# Side-chain changes in a minibinder against TonB

The target was the energy transducer TonB from *Sphingobium*.

Target sequence: ARVRSWLYAHKIYPRRARMRHEEGVVKVRFVIDRAGMLIEGRVISSSGCASLDEEAAAMLHRASPYPKAPSDISGDRIEFTAPVEFVLPV

Starting minibinder: GKKTYKAKDNVVFEVVDEDGKYVVVKGTAEFEADEDEISKRSNTALEEAIAILKEVDDDDDAPLEISWRLDAKRDKNGKLKATLKFTLKKKKQ

Structure prediction before any mutation:
């Protein structure tokens, strides 16, 4: 929850997509280490719009470093899957 | 033909045409920085890769496959030495 909320706070609606009223959901998979550094990622489900797919990848990078993993989560690498929604008002 | 692009800042790009169906941009970057700078450097490399892809194919109505991996190792002084590898793949129209 903290990691996903942190990620979503770094979302930017791409100007090109906003001007064209492109909306959609990009599903991403990413891995962070225990220090919160982004070490892997991939767009696993495209929105069909390259600009939205690009932003989803860019926001993953922009959000690094992420909040550190809680002590009750084991392992050196923590994997997340998250939908990134792009919806315009009206 | 295949094309290769090289950008400054120790980022090497390779552009490949796969069977006339896909444009693929692959990149490798190596840098030494603290954690905050690694994030900035990684984002800059991704932005450049996207720009290269758009020079070849600027169709926004196609899905874009993006993946990356960052291998980072911390030295005894706390500095990170990192290798970033990424792939952008897009269907040609």
């Amino acid at each position: 929850a903290r990691v996903r909320s942190w990620l979503y706070a770094h979302k930017i609606y791409p100007r090109r997509a906003r001007m064209r009223h492109e909306e959609g959901v990009v599903k991403v998979r990413f891995v962070i280490d225990r220090a919160g550094m982004l070490i892997e990622g991939r767009v696993i489900s495209s929105s069909g719009c390259a600009s939205l797919d690009e932003e989803a990848a860019a926001m993953l990078h922009r959000a690094s470093p992420y909040p550190k993993a809680p002590s009750d989560i084991s392992g050196d690498r923590i994997e997340f899957t998250a939908p990134v929604e792009f919806v315009l008002p009206v | 033909g295949k094309k290769t692009y090289k950008a400054k800042d120790n980022v090497v790009f390779e552009v490949v045409d796969e069977d006339g169906k896909y444009v693929v941009v692959k990149g490798t970057a190596e840098f030494e920085a603290d954690e905050d700078e690694i994030s900035k450097r990684s984002n800059t490399a991704l932005e450049e890769a996207i720009a290269i892809l758009k020079e070849v194919d600027d169709d926004d109505d196609a899905p874009l496959e993006i993946s990356w991996r960052l291998d980072a190792k911390r030295d005894k002084n706390g500095k990170l030495k990192a290798t970033l590898k990424f792939t952008l793949k897009k269907k040609k129209q």

All structures, and every rise or fall in binding, were predicted by computation rather than measured.

## Helix 1 and strand 4

The first candidate carried the binder changes E35->A + S67->A. In helix 1, E35 had only brushed target A35, while S67 in strand 4 had rested against target R42. Predicted affinity was essentially unchanged, and the starting design remained the running best. Binder A67 still met target R42 and binder A35 grazed target M37, suggesting that neither original side chain was essential.

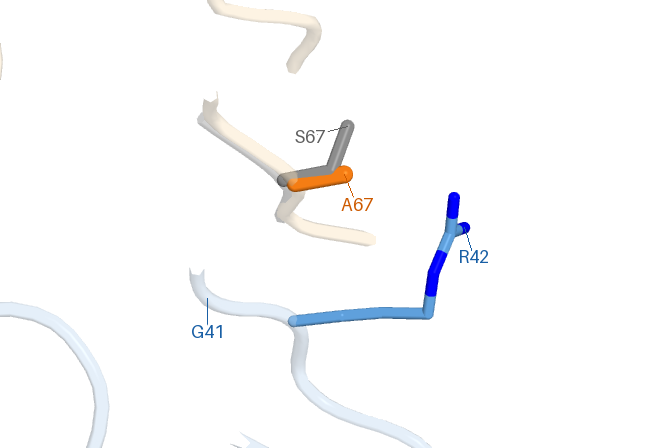
S67->A beside target G41 and R42, with the old side chain in gray, the new one in orange and target residues in blue. In every panel, a dashed line is a polar contact in that particular model; the discussion ignores those that don't recur across predictions.

I66->L altered a strand 4 residue that hydrogen-bonded backbone to backbone with target V43 and packed against target V43 and A57. This was a far poorer predicted binder, and it could not be placed reliably on the target. Since the two side chains are isomers, shape probably mattered: isoleucine branches at its β-carbon, which suits a strand.

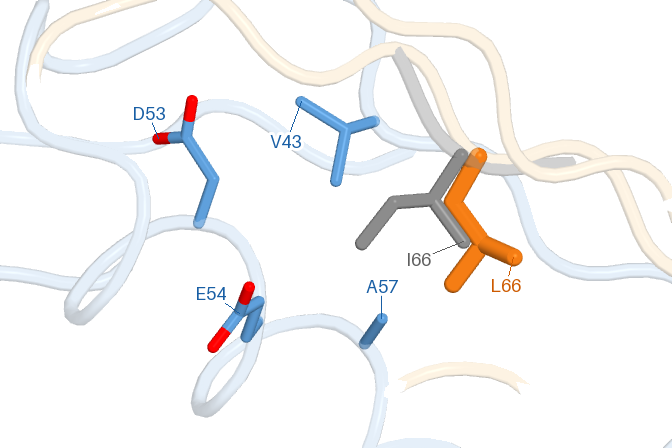
I66->L among target V43, D53, E54 and A57.

In helix 1, S42->G + L46->F replaced a serine that grazed target H61 and a leucine lying against target A57, A58 and H61. Predicted affinity held level, and the pair was not kept. The phenylalanine reached the same residues as the leucine, so this surface seemed to accept a ring without any evident benefit.

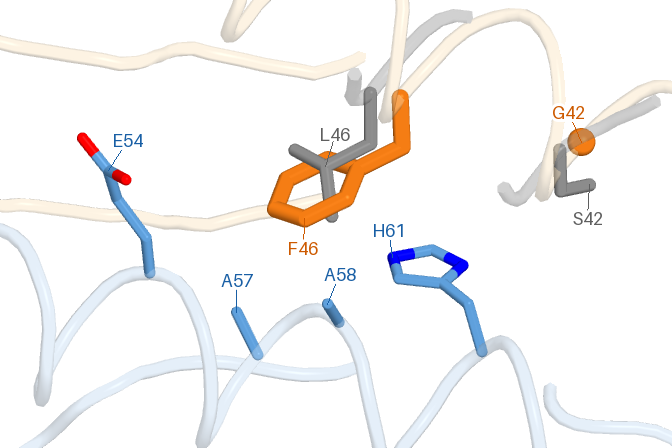
S42->G + L46->F facing target E54, A57, A58 and H61.

L46->V + A62->L shortened that same leucine and enlarged a loop alanine whose backbone bonded to that of target A50. Predicted affinity decreased sharply, and no dependable bound model emerged. Lost helix packing or crowding in the loop could each have been responsible.

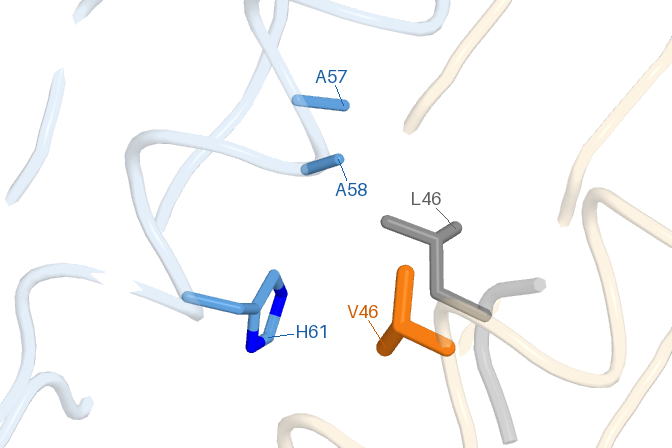
L46->V opposite target A57, A58 and H61.

E35->T revisited the glutamate that lay just within reach of target A35. The change was predicted to destabilize the complex, whose geometry became uncertain. So faint a contact did not explain the result, particularly as alanine had been tolerated there.

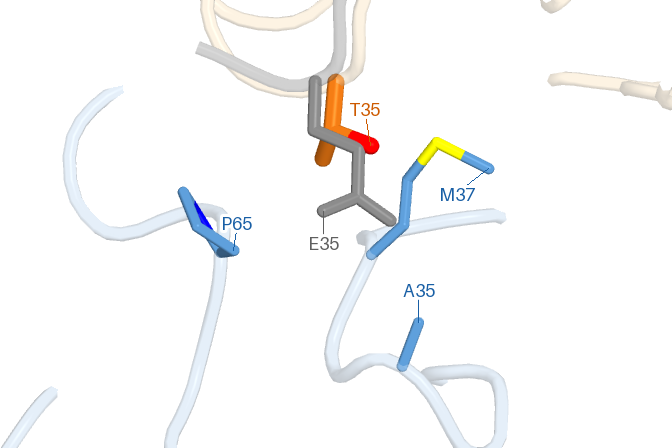
E35->T near target A35, M37 and P65.

## Between the target's strand and helix

W68->F changed a strand 4 residue that bonded to the backbone of target G41 and packed broadly against target L38, E40, G41, A57, L60 and H61. The candidate was a better predicted binder and became the running best. F68 retained all these contacts except that with target A57. In the binder's helix, S42 gained a hydrogen bond to target H61, while L46 drew away from target A57 and H61. The smaller ring may have filled the site while letting the helix settle differently.

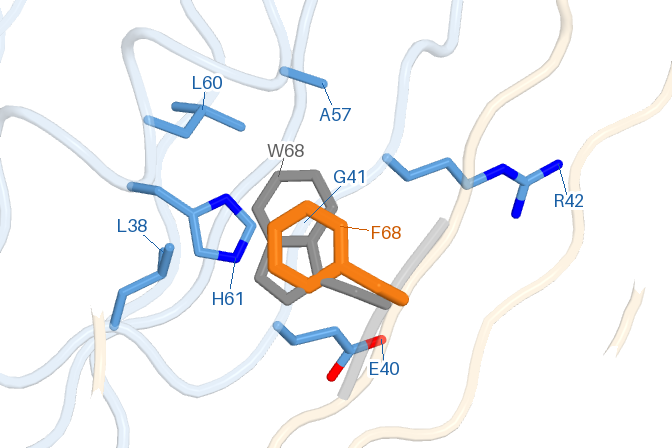
W68->F surrounded by target L38, E40, G41, A57, L60 and H61.

With F68 in place, I66->M exchanged the isoleucine lying on target V43 and A57. Predicted affinity decreased. Methionine preserved those contacts and also reached target R42, but binder S42 lost its bond to target H61 and binder L64 left target A50. A longer, more flexible chain apparently fitted less well than isoleucine.

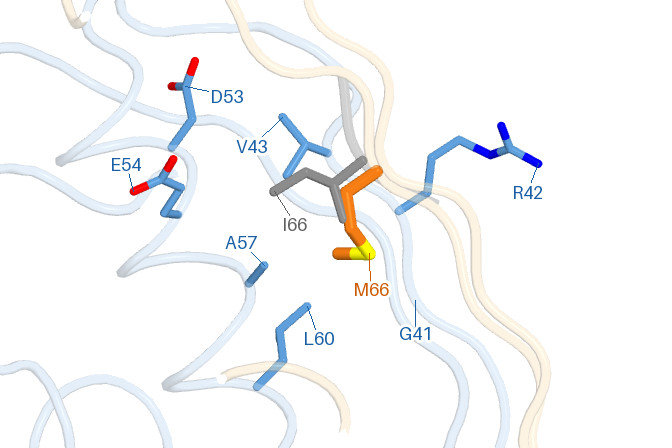
I66->M with target R42, V43 and A57.

N43->Y + R69->Y replaced a helix asparagine packed against target H61 and a strand arginine that now only skimmed target I39 and E40. The result was a poorer predicted binder. Y43 nevertheless added packing on target A58 and a hydrogen bond to target R62, and Y69 lay against target E40. These richer contacts offered no clear explanation for the decline.

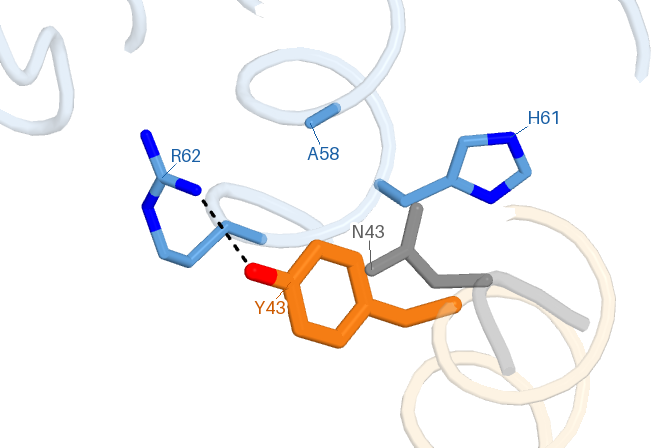
N43->Y alongside target A58, H61 and R62.

The next candidate was D61->I + I66->V. The binder's loop residue D61 had formed a salt bridge with target R20, despite lying near the like charge of target E22, and I66 had covered target V43 and A57. Together the changes were predicted to destabilize the complex. V66 kept the same partners, whereas I61 scarcely reached target E22 and G48. Either the missing salt bridge or valine's smaller volume might have been the cause.

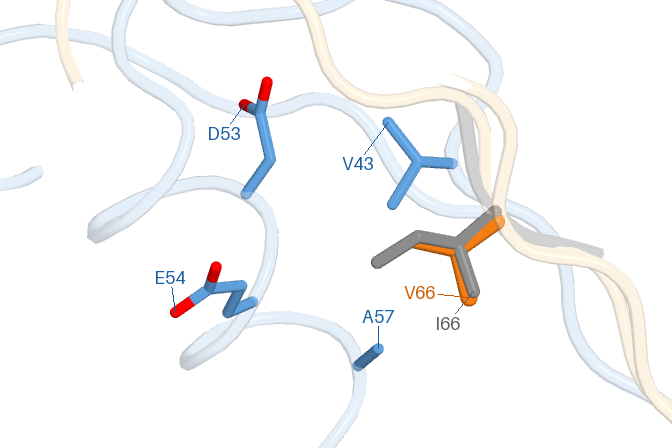
I66->V against target V43, D53, E54 and A57.

S67->D + R69->Q changed the serine resting on target R42 and the arginine at the fringe of target I39 and E40. A large decrease in predicted affinity followed, with no trustworthy placement of the binder. Aspartate favors strands poorly, and the more negative strand may also have been ill suited to target E40.

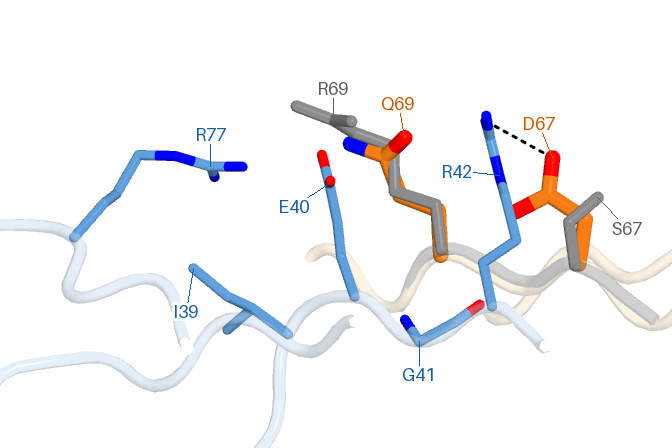
S67->D + R69->Q across from target I39, E40, G41, R42 and R77.

## The acidic loop

N43->Q + D60->N lengthened the asparagine on target H61 and neutralized a loop aspartate. That aspartate had packed against target R16 and S51 and hydrogen-bonded to target A50 and S51. This candidate was a poorer predicted binder than the running best. Q43 added contact with target A58, but N60 lost the hydrogen bonds, and binder D58 lost its salt bridge to target R16. The loosened loop seemed the likelier cause, although neither change was tested alone.

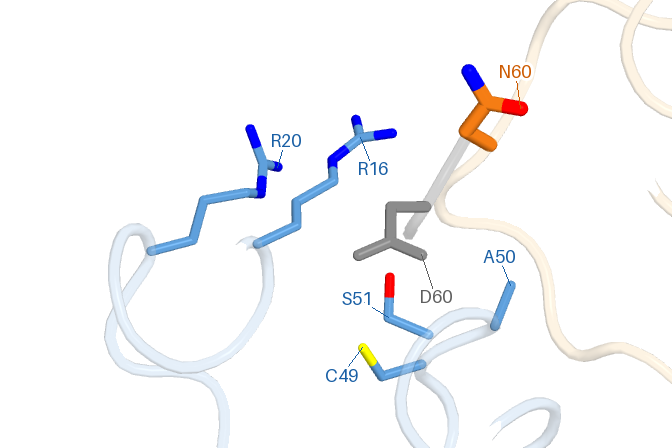
D60->N near target R16, R20, A50 and S51.

D60->L + F68->L put leucine in place of both that aspartate and the ring contacting target L38, E40, G41, L60 and H61. The pair was predicted to destabilize the complex severely, and no reliable arrangement was found. Leucine could supply neither a carboxylate nor an aromatic face, and either loss may have mattered.

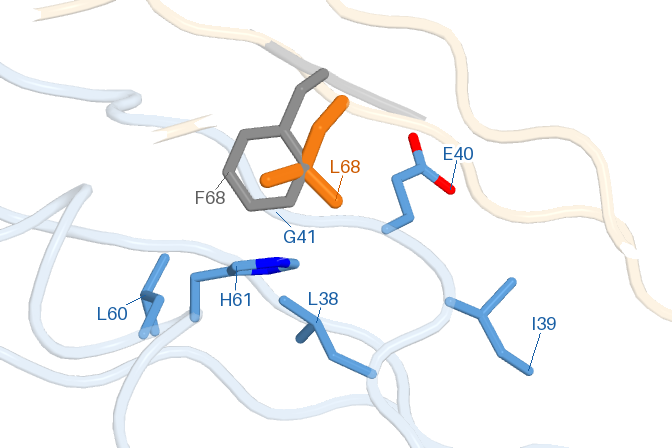
F68->L amid target L38, E40, G41, L60 and H61.

Further along the loop, P63->L + L64->F replaced a proline lightly touching target S46, G48 and D53, and a leucine that packed on target A50 and E54 and bonded through its backbone to target D53. Predicted affinity decreased greatly. L63 settled against target S46 and G48, and F64 kept the leucine's packing partners, but the bond to target D53 disappeared and binder D58 and D60 lost their hold on target R16. Removing the rigid proline or adding bulk probably reshaped the loop.

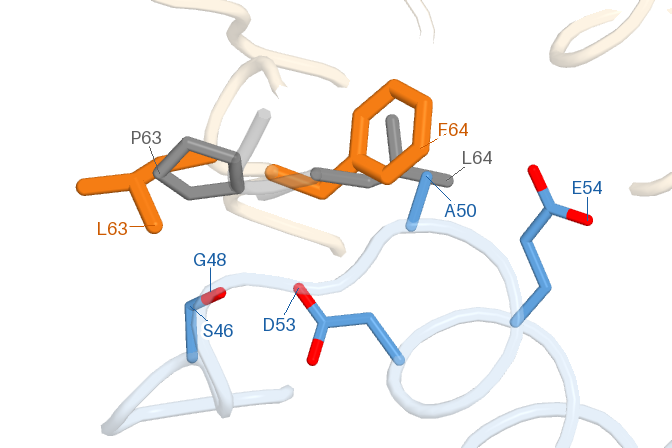
P63->L + L64->F beside target S46, G48, A50, D53 and E54.

## Around target H61 and I39

S42->T added a methyl group to the helix serine that hydrogen-bonded to target H61. It gave a much poorer predicted binder with no convincing bound structure. Glycine had been tolerated here in an earlier pair, so the position may have lacked room for a branched side chain.

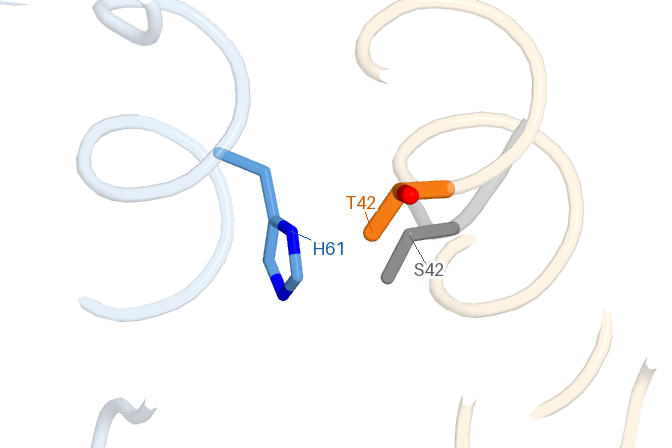
S42->T next to target H61.

L70->N affected a strand 4 leucine that packed against target I39 and paired with its backbone. Predicted affinity stayed about the same, and the change was not carried forward. N70 kept these interactions and added a hydrogen bond to the backbone of target L38, perhaps offsetting the loss of hydrophobic surface.

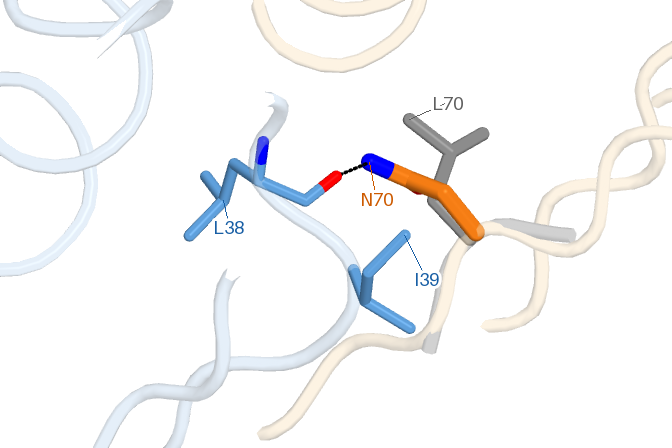
L70->N with target L38 and I39.

E35->P + N43->L replaced the glutamate, now grazing target M37, and the asparagine against target H61. Predicted affinity increased, and both changes joined F68 in the running best. P35 made no persistent target contact, L43 packed against target A58 and H61, and binder S42 switched from hydrogen bonding to packing with target H61. A nonpolar, helix-favoring leucine plausibly suited this patch, which tyrosine and glutamine had also reached, but a contribution from the proline could not be excluded.

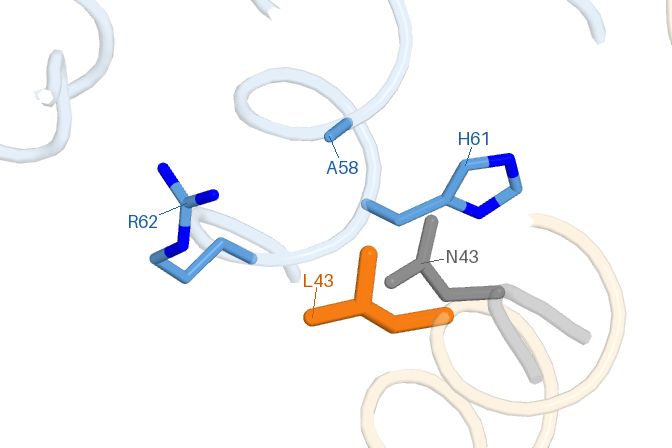
N43->L facing target A58, H61 and R62.

In strand 5, L84->Y changed a leucine that only just reached target H61. It was predicted to stabilize the complex and was added to the running best. Y84 both packed against target H61 and hydrogen-bonded to it, while binder S42 gave up its packing there. Tyrosine's length and hydroxyl group probably engaged the histidine in a way leucine could not.

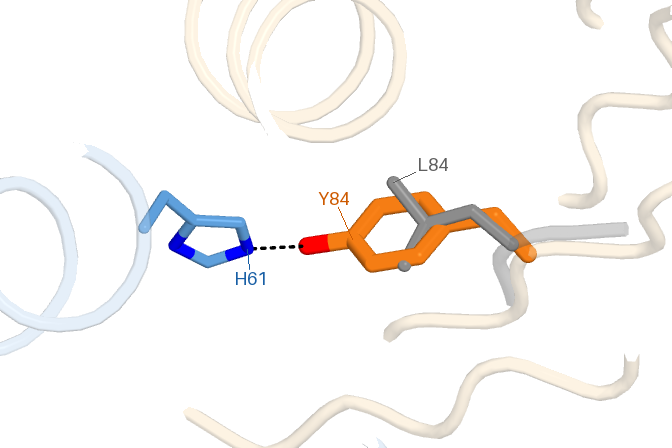
L84->Y beside target H61.

## Backbone pairing in the loop and strand

D57->N + A62->P changed a loop aspartate with no lasting target contact and an alanine whose backbone bonded to target G48 and A50. Predicted affinity decreased. N57 remained unengaged, and P62 packed on target G48 without the backbone bonds, while binder D58 lost its bonds to target R16. Proline's lack of an amide hydrogen offered a likely reason, though the charge lost at position 57 may have contributed.

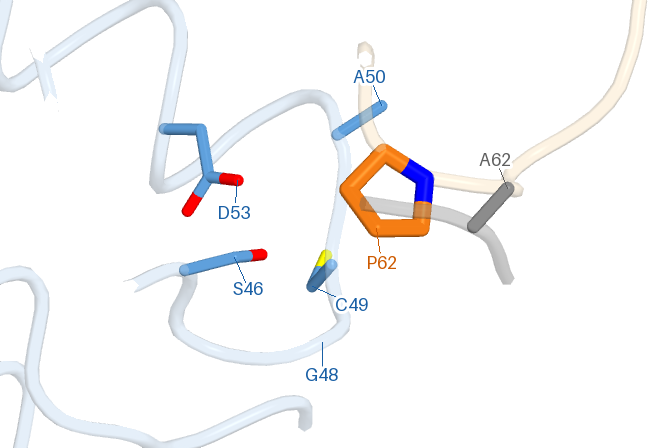
A62->P among target S46, G48, C49, A50 and D53.

F68->N replaced the ring that spanned target L38, E40, G41, L60 and H61. The candidate was a far poorer predicted binder. Of those partners N68 held only target G41, so backbone pairing and an added hydrogen bond apparently could not make up for the lost nonpolar packing.

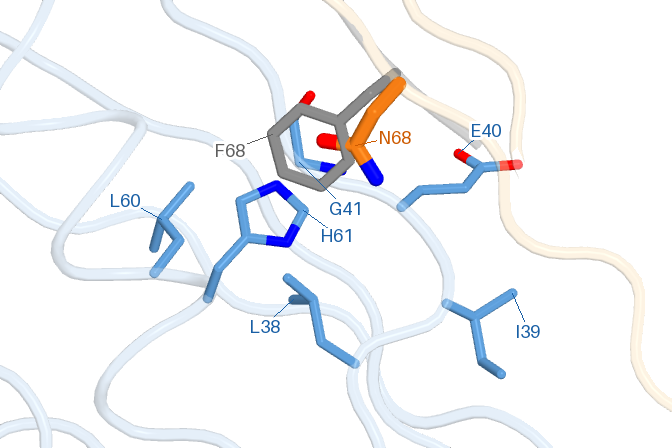
F68->N with target L38, E40, G41, L60 and H61.

## The interface as a whole

The overall best design carried E35->P + N43->L + W68->F + L84->Y. It was a far better predicted binder than the starting design, and its interface was modelled with confidence.

Final sequence: GKKTYKAKDNVVFEVVDEDGKYVVVKGTAEFEADPDEISKRSLTALEEAIAILKEVDDDDDAPLEISFRLDAKRDKNGKLKATYKFTLKKKKQ

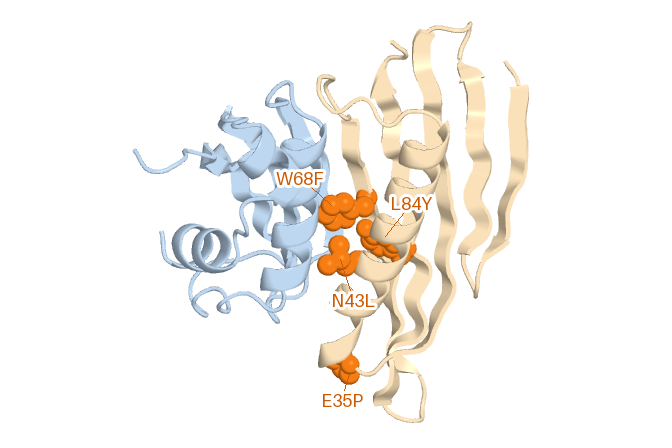
The final complex, with the target in pale blue, the binder in pale orange and the side chains that differ from the start as orange spheres.

The predictions favored a binder strand whose positions 66, 68 and 70 paired with the backbones of target V43, G41 and I39. Isoleucine was preferred at 66, and at 68 phenylalanine outperformed both the larger tryptophan and the polar asparagine. Position 70 accepted leucine or asparagine. Around target H61, the favored binder residues were a hydrogen-bonding tyrosine at 84, a small side chain at 42 and leucine at 43, the last tested only together with proline at 35.

In the loop, the predictions favored keeping binder D58, D60 and D61 opposite target R16 and R20, with the backbones of binder A62 and L64 free to bond to target G48, A50 and D53. They argued against branching at 42, reshaping I66 or removing the ring at 68. On the less direct evidence of paired changes, they also disfavored neutralizing the loop, moving its proline or making strand 4 more negative. Additional contacts did not by themselves raise predicted affinity, especially where the loop's existing bonds were lost.